# A minibinder against a bacterial O-acetyl-ADP-ribose deacetylase

The target was a bacterial O-acetyl-ADP-ribose deacetylase, with this sequence: MLELIQGDITKVKDVDAIVNAANQTLLGGGGVDGAIHRAAGKELLEECRQLRGCKTGQAKLTKAYNLPCRYIIHTVGPVWQGGGKNEAELLASCYRESLKLAAQHGIRRIAFPSISTGVYHFPVDKAAQIACAEVSSCIQKYPDAFDLIEWVLFDEKTYAAYNRCINKSAR

The starting design was a 74-residue helical minibinder: QSPRQLRREFDRLVRALRRRIRRLLARYRGPGHRAERRRLRRIASRVDFLAFIFDDGGDRPILIRRVRRLLREV

A model of the two together, with the target as the first chain:
């Protein structure tokens, strides 16, 4: 049901969708966004262009093209500006909107990156706490609506932060 | 096609799906039916989430199609 993997989200198999940490243009960027666009191929960019962007805290869905899943859910996390610009709620909204979009499209198995903790500088421990709280709330309210929700995280520091939060929520 | 017509259709489908799940869960009691009961409970959780999304401003035609598909799966 809820799992944590250290690895490359573009290589994850056995999910219906992966989530992309996008920017508001949806037209690609660095980090996980760049990796997803490279792995999916050029057709992803054209579909993203037709979506005409996405507001921070929101999510939009595309095909996954050359990725080994059916869909990509693109969500736009906040840029960290010290915490006084509603960043925590905007990050929480990314999870809520992504899970709502997933359910509408019959997605049962979904993989997330760590949203906003790369070049957007959201503090990793705070982001992990928000992510765990939102996903745990969804599971508590709709226990079995999803078959698998997981995080796929590149580095050990980020993995450890999410691992601490997941173990606390499981209690 | 109107918002009110879409609401009535969605509610009708959700009621039908919930009734069928309740009937099947009552039918599939006992230890030999755990896998089927788990499948039915997963569908029940999914329709509950879809109902929330409908009230929260989700895409009504997509949600109606999703519930229709779940009803066929039951």
């Amino acid at each position: 049901m809820l799992e944590l993997i250290q690895g490359d989200i573009t290589k994850v198999k056995d999910v219906d969708a992966i989530v992309n940490a996008a920017n508001q243009t949806l037209l690609g960027g660095g980090g996980v966004d760049g990796a997803i666009h490279r792995a999916a191929g050029k057709e992803l960019l054209e579909e993203c262009r037709q979506l005409r962007g996405c507001k921070t805290g929101q999510a939009k869905l595309t095909k996954a093209y050359n990725l080994p899943c059916r869909y990509i859910i693109h969500t736009v996390g906040p840029v960290w500006q010290g915490g006084g610009k509603n960043e925590a709620e905007l990050l929480a909204s990314c999870y809520r909107e992504s899970l709502k979009l997933a359910a509408q499209h019959g997605i049962r198995r979904i993989a997330f990156p760590s949203i906003s903790t790369g070049v957007y500088h959201f503090p990793v421990d705070k982001a992990a706490q928000i992510a765990c709280a939102e996903v745990s709330s969804c599971i508590q309210k709709y226990p079995d609506a999803f078959d698998l929700i997981e995080w796929v995280l590149f580095d050990e520091k980020t993995y450890a932060a999410y691992n601490r939060c997941i173990n606390k929520s499981a209690r | 096609q109107s918002p009110r017509q879409l609401r009535r259709e969605f509610d009708r489908l959700v009621r039908a799906l919930r009734r069928r799940i309740r009937r099947l869960l009552a039918r599939y009691r006992g230890p030999g039916h755990r896998a089927e009961r788990r499948r039915l409970r997963r569908i029940a959780s999914r329709v509950d989430f879809l109902a929330f999304i409908f009230d929260d401003g989700g895409d009504r035609p997509i949600l109606i199609r999703r519930v229709r598909r779940l009803l066929r799966e039951v």

The target site comprised a helical stretch from Glu97 to His105, the following loop through Arg108, helical Cys138, and a loop from Tyr142 to Asp147. The binder met it mainly with its second and third helices. Below, residues numbered up to 74 are the binder's, and higher numbers are the target's. All structures and outcomes reflect a computer model's view of the interface, not laboratory measurements.

## The second helix and its neighbors

The first candidate was p.Arg42His/p.Ser45Asn/p.Asp48Val/p.Phe52Tyr. Arg42 and Ser45 had rested against target Asp144, Arg42 also pairing with Asp147, while Asp48 and Phe52 lay against Tyr142. Predicted affinity decreased sharply, and the model found no reliable binding arrangement. Losing the salt bridge may have contributed, but the replacements could not be judged separately.

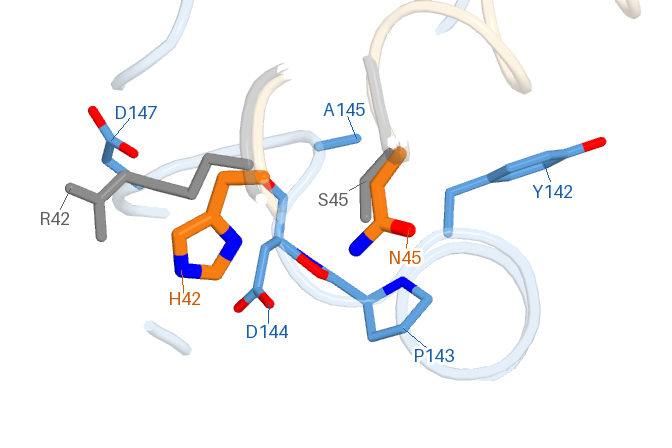
Replacements p.Arg42His/p.Ser45Asn overlaid on the earlier pose near Asp144 and Asp147, with old side chains gray, new ones orange and target residues blue. Here and below, any dashes link polar atoms that lie close in one sampled model; only those that persist from model to model count as bonds in the text.

Next came p.Phe49Tyr/p.Leu50Tyr/p.Leu63Asn/p.Glu73Lys. Phe49 had occupied a largely hydrophobic patch formed by target Leu99, Lys100, Ala103, Cys138, Tyr142, Ala145 and Phe146. Leu50 touched Ala103, Leu63 touched Gln104, and Glu73 paired with Arg108. The set was predicted to be strongly deleterious, leaving the binder's placement uncertain. Burying a hydroxyl and bringing lysine toward arginine were both plausible costs.

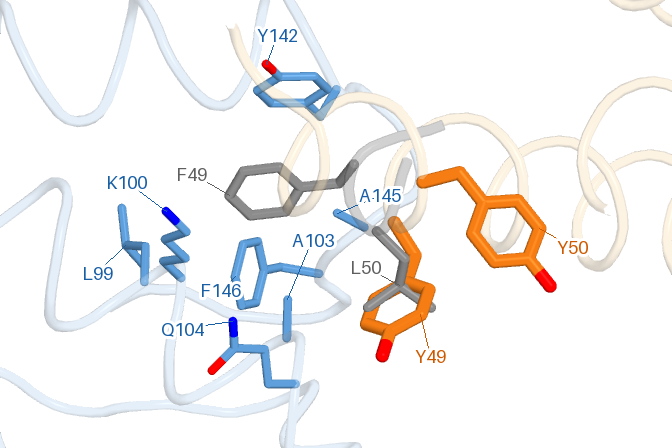
Replacements p.Phe49Tyr/p.Leu50Tyr near target Leu99, Ala103, Tyr142 and Phe146.

The candidate p.Arg46Asn/p.Phe49Met altered the same phenylalanine along with Arg46, which had hydrogen-bonded to the Ala145 backbone, paired with Asp147 and lain against the similarly charged Arg108. Predicted affinity was essentially unchanged, and the starting design was kept. Met49 retained most of the hydrophobic patch, Asn46 only grazed the target, and Ser45 gained a hydrogen bond to the Asp144 backbone. Flexible, nonpolar methionine apparently could stand in for the ring here.

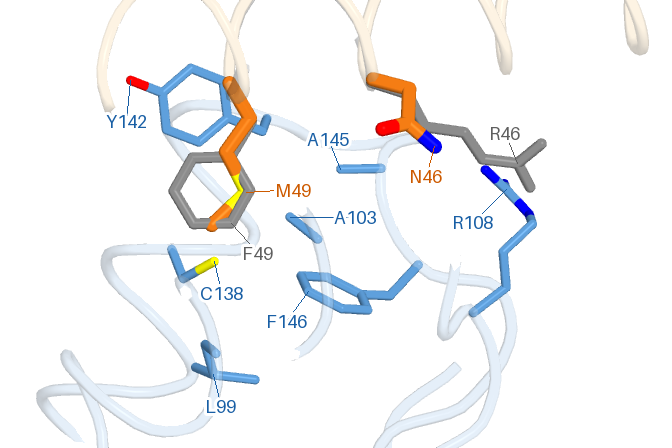
Replacements p.Arg46Asn/p.Phe49Met near target Leu99, Arg108, Tyr142 and Phe146.

In p.Asp48Asn/p.Leu63Lys, the original residues had contacted Tyr142 and Gln104, respectively. A large decrease in predicted affinity followed, with no dependable pose. Both replacements made the arginine-rich binder more positive, though either alone might have been responsible.

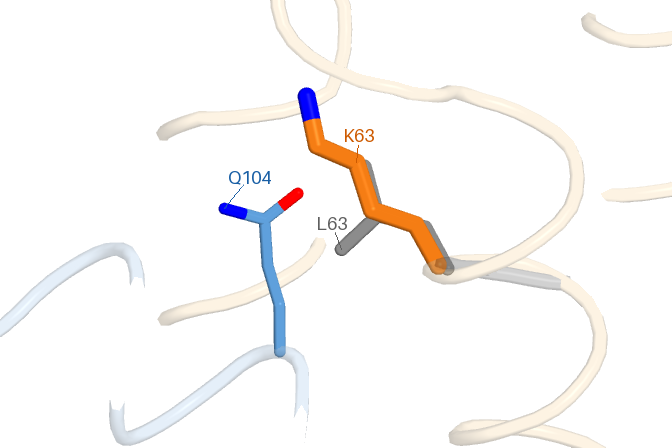
Replacement p.Leu63Lys overlaid on the earlier pose beside target Gln104.

## The first helix and the face toward Lys100

The replacement p.Pro3Glu concerned a first-helix residue with no persistent target contact. It was predicted to be neutral and was not retained. Glu3 also stayed clear of the target, which probably explained the indifference.

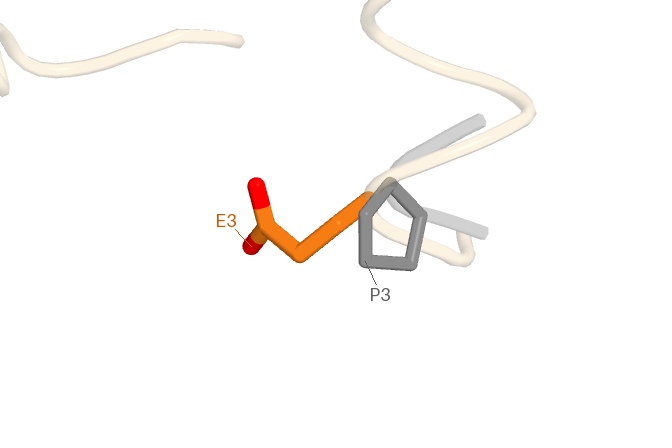
Replacement p.Pro3Glu, with no target residue close enough to draw.

Another candidate, p.Arg42Asn/p.Leu50Tyr/p.Phe52Trp/p.Asp56Thr, changed the residues touching Asp147, Ala103 and Tyr142, plus Asp56, which had formed a salt bridge with Lys100. Predicted affinity fell steeply, and the complex could not be modelled with confidence. Removing charge pairs while enlarging packed side chains offered several possible causes.

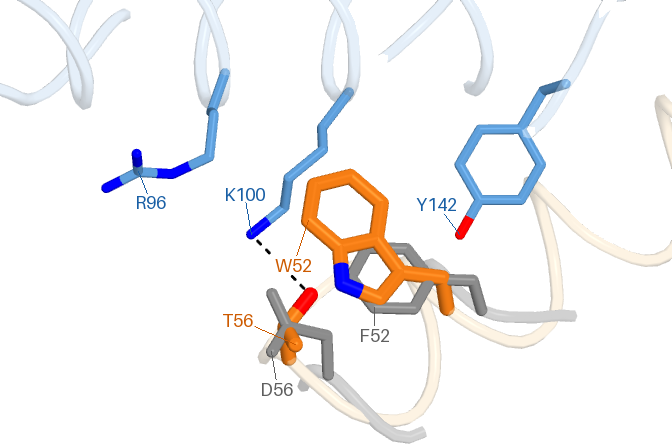
Replacements p.Phe52Trp/p.Asp56Thr near target Arg96, Lys100 and Tyr142.

Ile53, which had nestled against target Lys100 and Gln104, was changed alone in p.Ile53Phe. This was predicted to be highly deleterious. No convincing pose emerged, suggesting that the ring fitted poorly in the space isoleucine had filled.

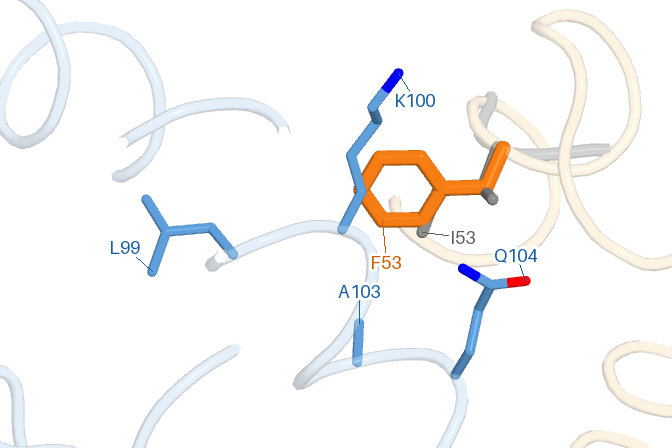
Replacement p.Ile53Phe overlaid on the earlier pose near target Lys100 and Gln104.

## Around Arg108

With p.Arg46Tyr/p.Glu73Tyr, tyrosines replaced the partners of target Asp147 and Arg108. Predicted affinity dropped greatly, and the binder had no well-defined placement. Since Arg46 had been dispensable in an earlier pair, added bulk or the loss of Glu73 seemed likelier explanations.

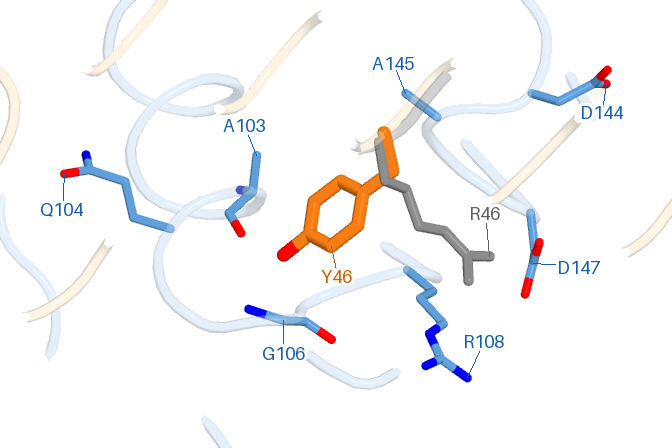
Replacement p.Arg46Tyr overlaid on the earlier pose near target Arg108, Ala145 and Asp147.

The single replacement p.Glu73Gln removed the charge that had paired with Arg108 while preserving the side chain's size. Predicted affinity decreased. Gln73 made only marginal contact with Arg108, implying that the negative charge had helped this design.

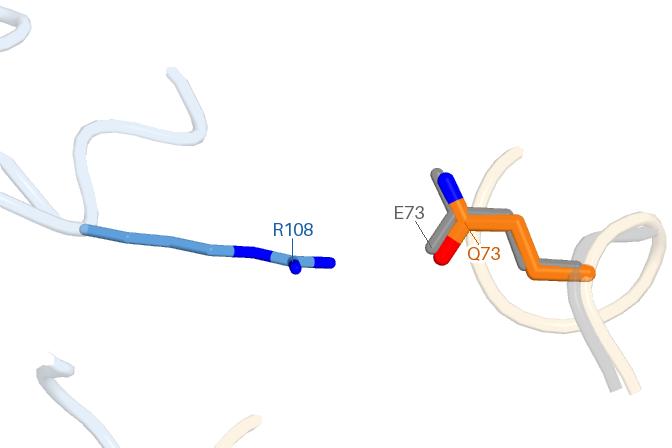
Replacement p.Glu73Gln beside target Arg108.

## Between Tyr142 and Gln104

The candidate p.Ser45Arg/p.Phe49Met/p.Ile53Leu/p.Asp59Phe spanned Ser45 at Asp144, Phe49 in the hydrophobic patch, Ile53 at Lys100 and Gln104, and loop residue Asp59, whose backbone hydrogen-bonded to Gln104. It was predicted to be severely deleterious, with no trustworthy pose. Met49 had been tolerated before, so suspicion fell mainly on the other replacements.

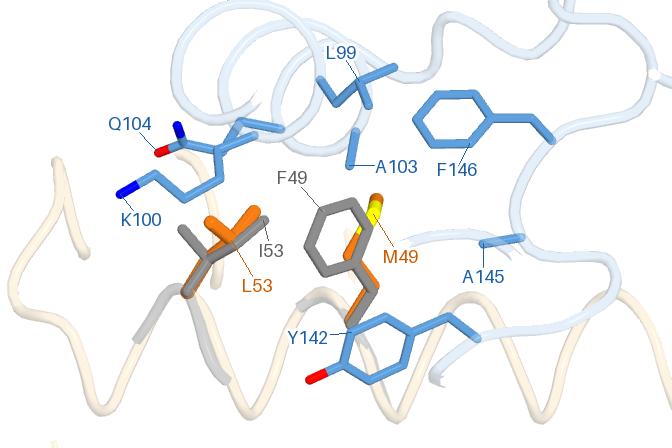
Replacements p.Phe49Met/p.Ile53Leu overlaid on the earlier pose near target Leu99, Lys100, Gln104 and Tyr142.

In p.Asp48Ala, the aspartate beside target Tyr142 was trimmed to a methyl group. Predicted affinity decreased greatly, and the model could not place the binder reliably. That modest contact hardly explained so large an effect, although the carboxylate's charge may have mattered.

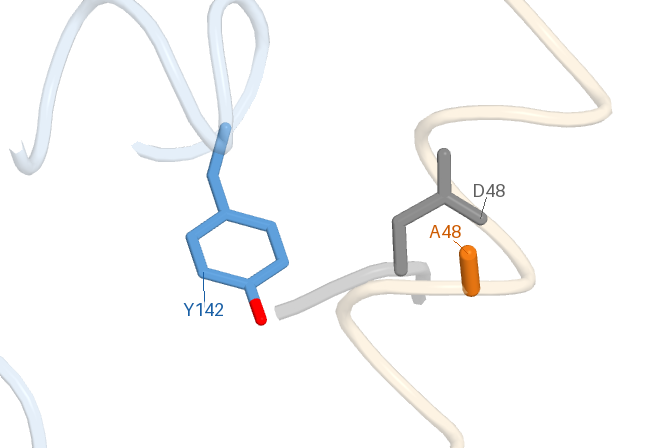
Replacement p.Asp48Ala beside target Tyr142.

Likewise, p.Ile53Ala shortened the side chain lying against Lys100 and Gln104. The predicted effect was strongly deleterious, and the pose became uncertain. Together with the phenylalanine result, this suggested a need for an intermediate size.

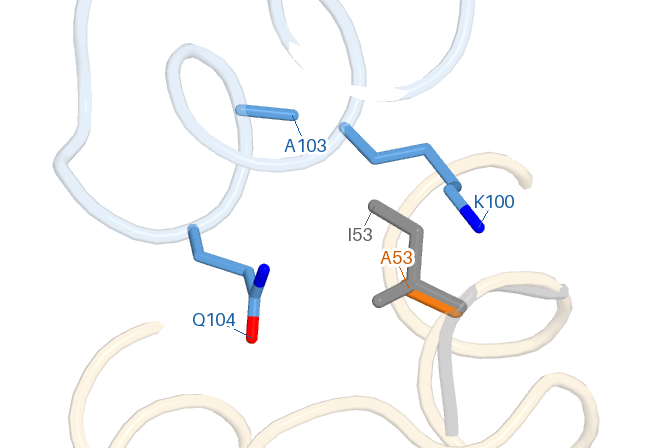
Replacement p.Ile53Ala overlaid on the earlier pose near target Lys100, Ala103 and Gln104.

## The third helix and positions 43 and 48

The pair p.Ile62Leu/p.Arg66Gln lay on the third helix. Ile62 had touched Gln104, while Arg66 had hydrogen-bonded to the His105 backbone and rested on Gly106. Predicted affinity increased greatly, making this the best design so far. Leu62 reached His105, and Gln66 lay against Gln104 and hydrogen-bonded to its backbone. The pair may have fitted the end of the target helix more closely, but neither replacement was tested alone.

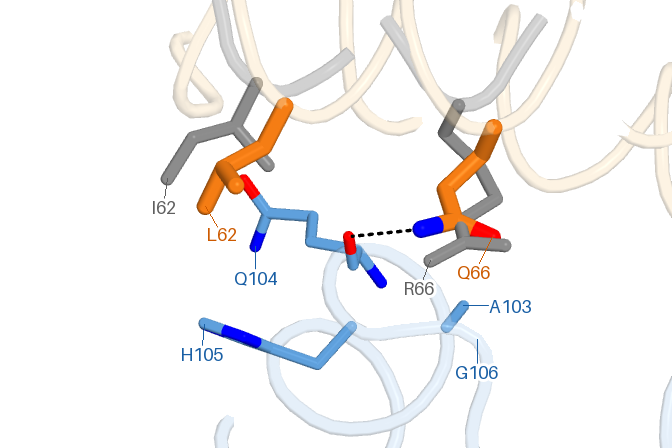
Replacements p.Ile62Leu/p.Arg66Gln near target Gln104, His105 and Gly106.

On this new background, p.Asp48Ala again shortened the neighbor of Tyr142. It was predicted to be strongly deleterious here too, with no credible pose. The need for Asp48 apparently persisted despite the changed third helix.

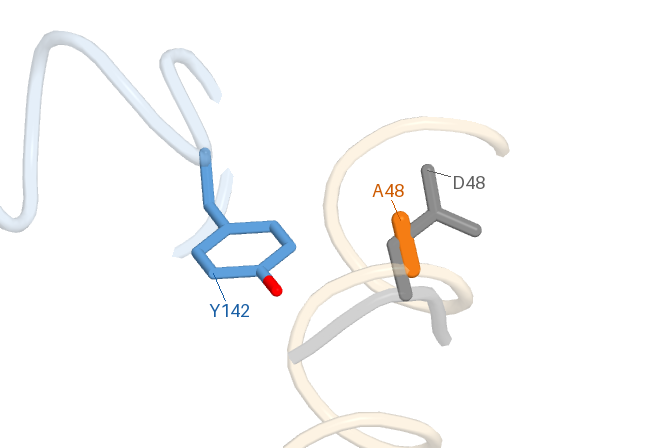
Replacement p.Asp48Ala next to target Tyr142.

The candidate p.Ile43Ala changed a second-helix residue that had made no lasting target contact. It was predicted to be beneficial and was carried forward. Ala43 made no such contact either, but neighboring Arg42 regained its salt bridge with Asp147, which had lapsed in the preceding best design. Alanine may have acted indirectly, by favoring the helix or adjusting its packing.

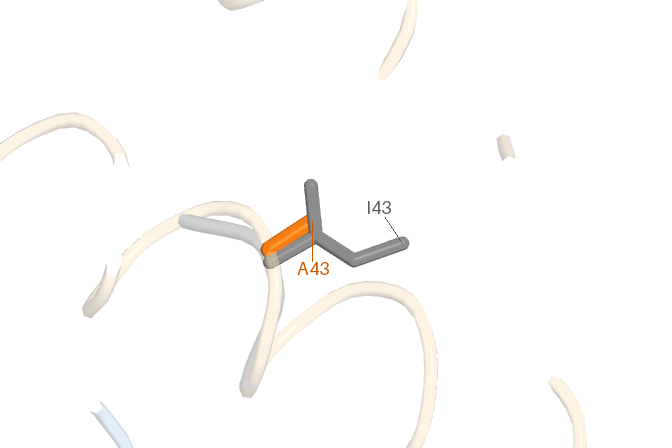
Replacement p.Ile43Ala, with no target residue within drawing range.

## The rim and the supporting scaffold

Next was p.Arg41Lys/p.Asp59Ile/p.Gln66Leu/p.Arg69Glu. Arg41 had brushed Asp144, Asp59 and Gln66 had contacted Gln104, and Arg69 had hydrogen-bonded to the Gly106 backbone near Arg108. Predicted affinity plunged, leaving no clear binding arrangement. Hydrophobic residues may have suited the polar surroundings of Gln104 poorly, though no cause was isolated.

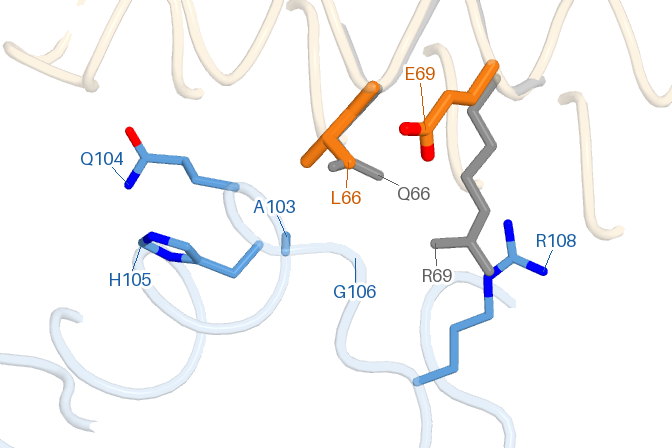
Replacements p.Gln66Leu/p.Arg69Glu overlaid on the earlier pose near target Gln104, Gly106 and Arg108.

The candidate p.Arg20Glu/p.Leu25Phe/p.Gly32Arg/p.Arg69Leu combined positions away from the interface with Arg69, the partner of Gly106. Predicted affinity increased, and the whole set entered the best design so far. None of the new residues consistently touched the target. Arg41 gained a salt bridge with Asp144, while Arg46 lost its bridge with Asp147 and Phe49 left Ala145. Removing Arg69 may have eased repulsion from Arg108, although Arg42 now approached that residue, and the scaffold changes could equally have helped.

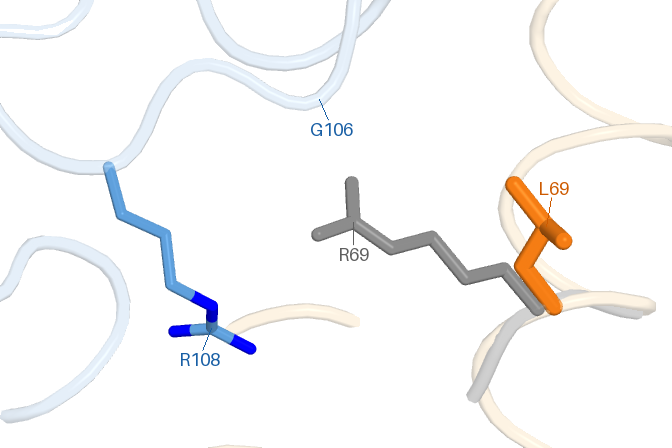
Replacement p.Arg69Leu near target Gly106 and Arg108.

In p.Asp56Gly, the binder gave up the side chain that had paired with Lys100 while sitting near the negative Glu97. The predicted decrease in affinity was large. Gly56 made a backbone hydrogen bond to Gln104 and Phe49 regained Ala145, but the Lys100 salt bridge disappeared, as did the one between Arg41 and Asp144. Lost charge pairing and glycine's weak helix preference could both have contributed.

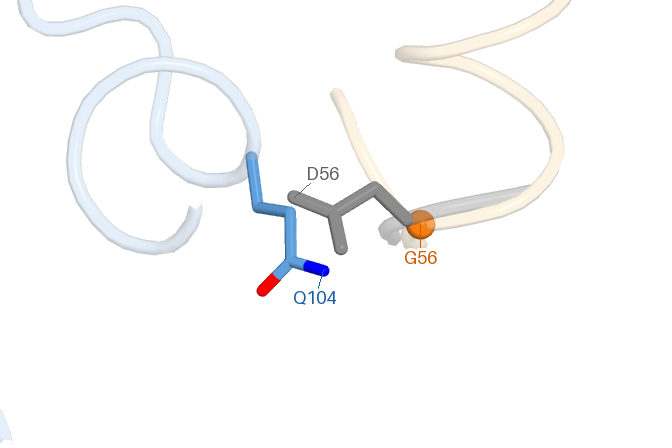
Replacement p.Asp56Gly near target Gln104, with the old binder overlaid on the new pose.

## What the target wants from a binder

The best design overall carried p.Arg20Glu/p.Leu25Phe/p.Gly32Arg/p.Ile43Ala/p.Ile62Leu/p.Arg66Gln/p.Arg69Leu. Its interface was modelled with confidence, and its predicted affinity was far above that of the start.

Its sequence was: QSPRQLRREFDRLVRALRREIRRLFARYRGPRHRAERRRLRRAASRVDFLAFIFDDGGDRPLLIRQVRLLLREV

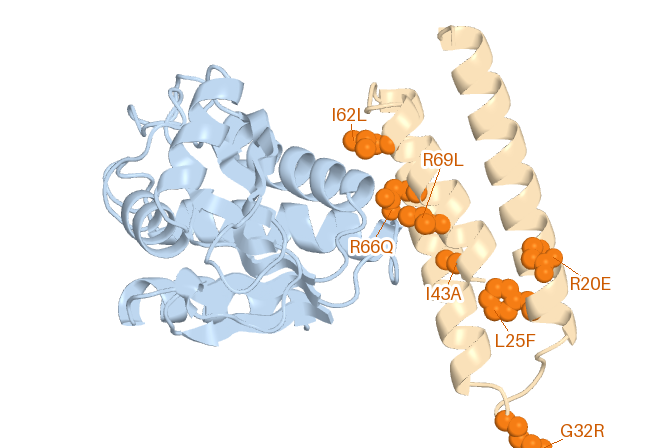
The final complex, with the target pale blue, the binder pale orange and side chains differing from the start as orange spheres.

The predictions favored a nonpolar center, with binder Phe49 in the patch around target Leu99, Tyr142 and Phe146, supported by Leu50 and the medium-sized, branched Ile53. Methionine was tolerated at position 49 alongside Asn46. Leu62 and Gln66 were favored together, joining Leu63 around target Gln104 and His105.

At the edges, the predictions favored Asp48 beside Tyr142 and Asp56 opposite Lys100. Arg41 and Arg42 paired with target Asp144 and Asp147, while Ser45 and Arg46 bonded to the target backbone, though these roles were not tested singly. Glu73 was preferred to glutamine in the starting design, but its Arg108 contact was absent from the final interface.

The clearest things to avoid, according to the predictions, were alanine at position 48, alanine or phenylalanine at 53, and glycine at 56. Added aromatic bulk at 46, 50 or 52 also warranted caution, though it appeared only in combinations.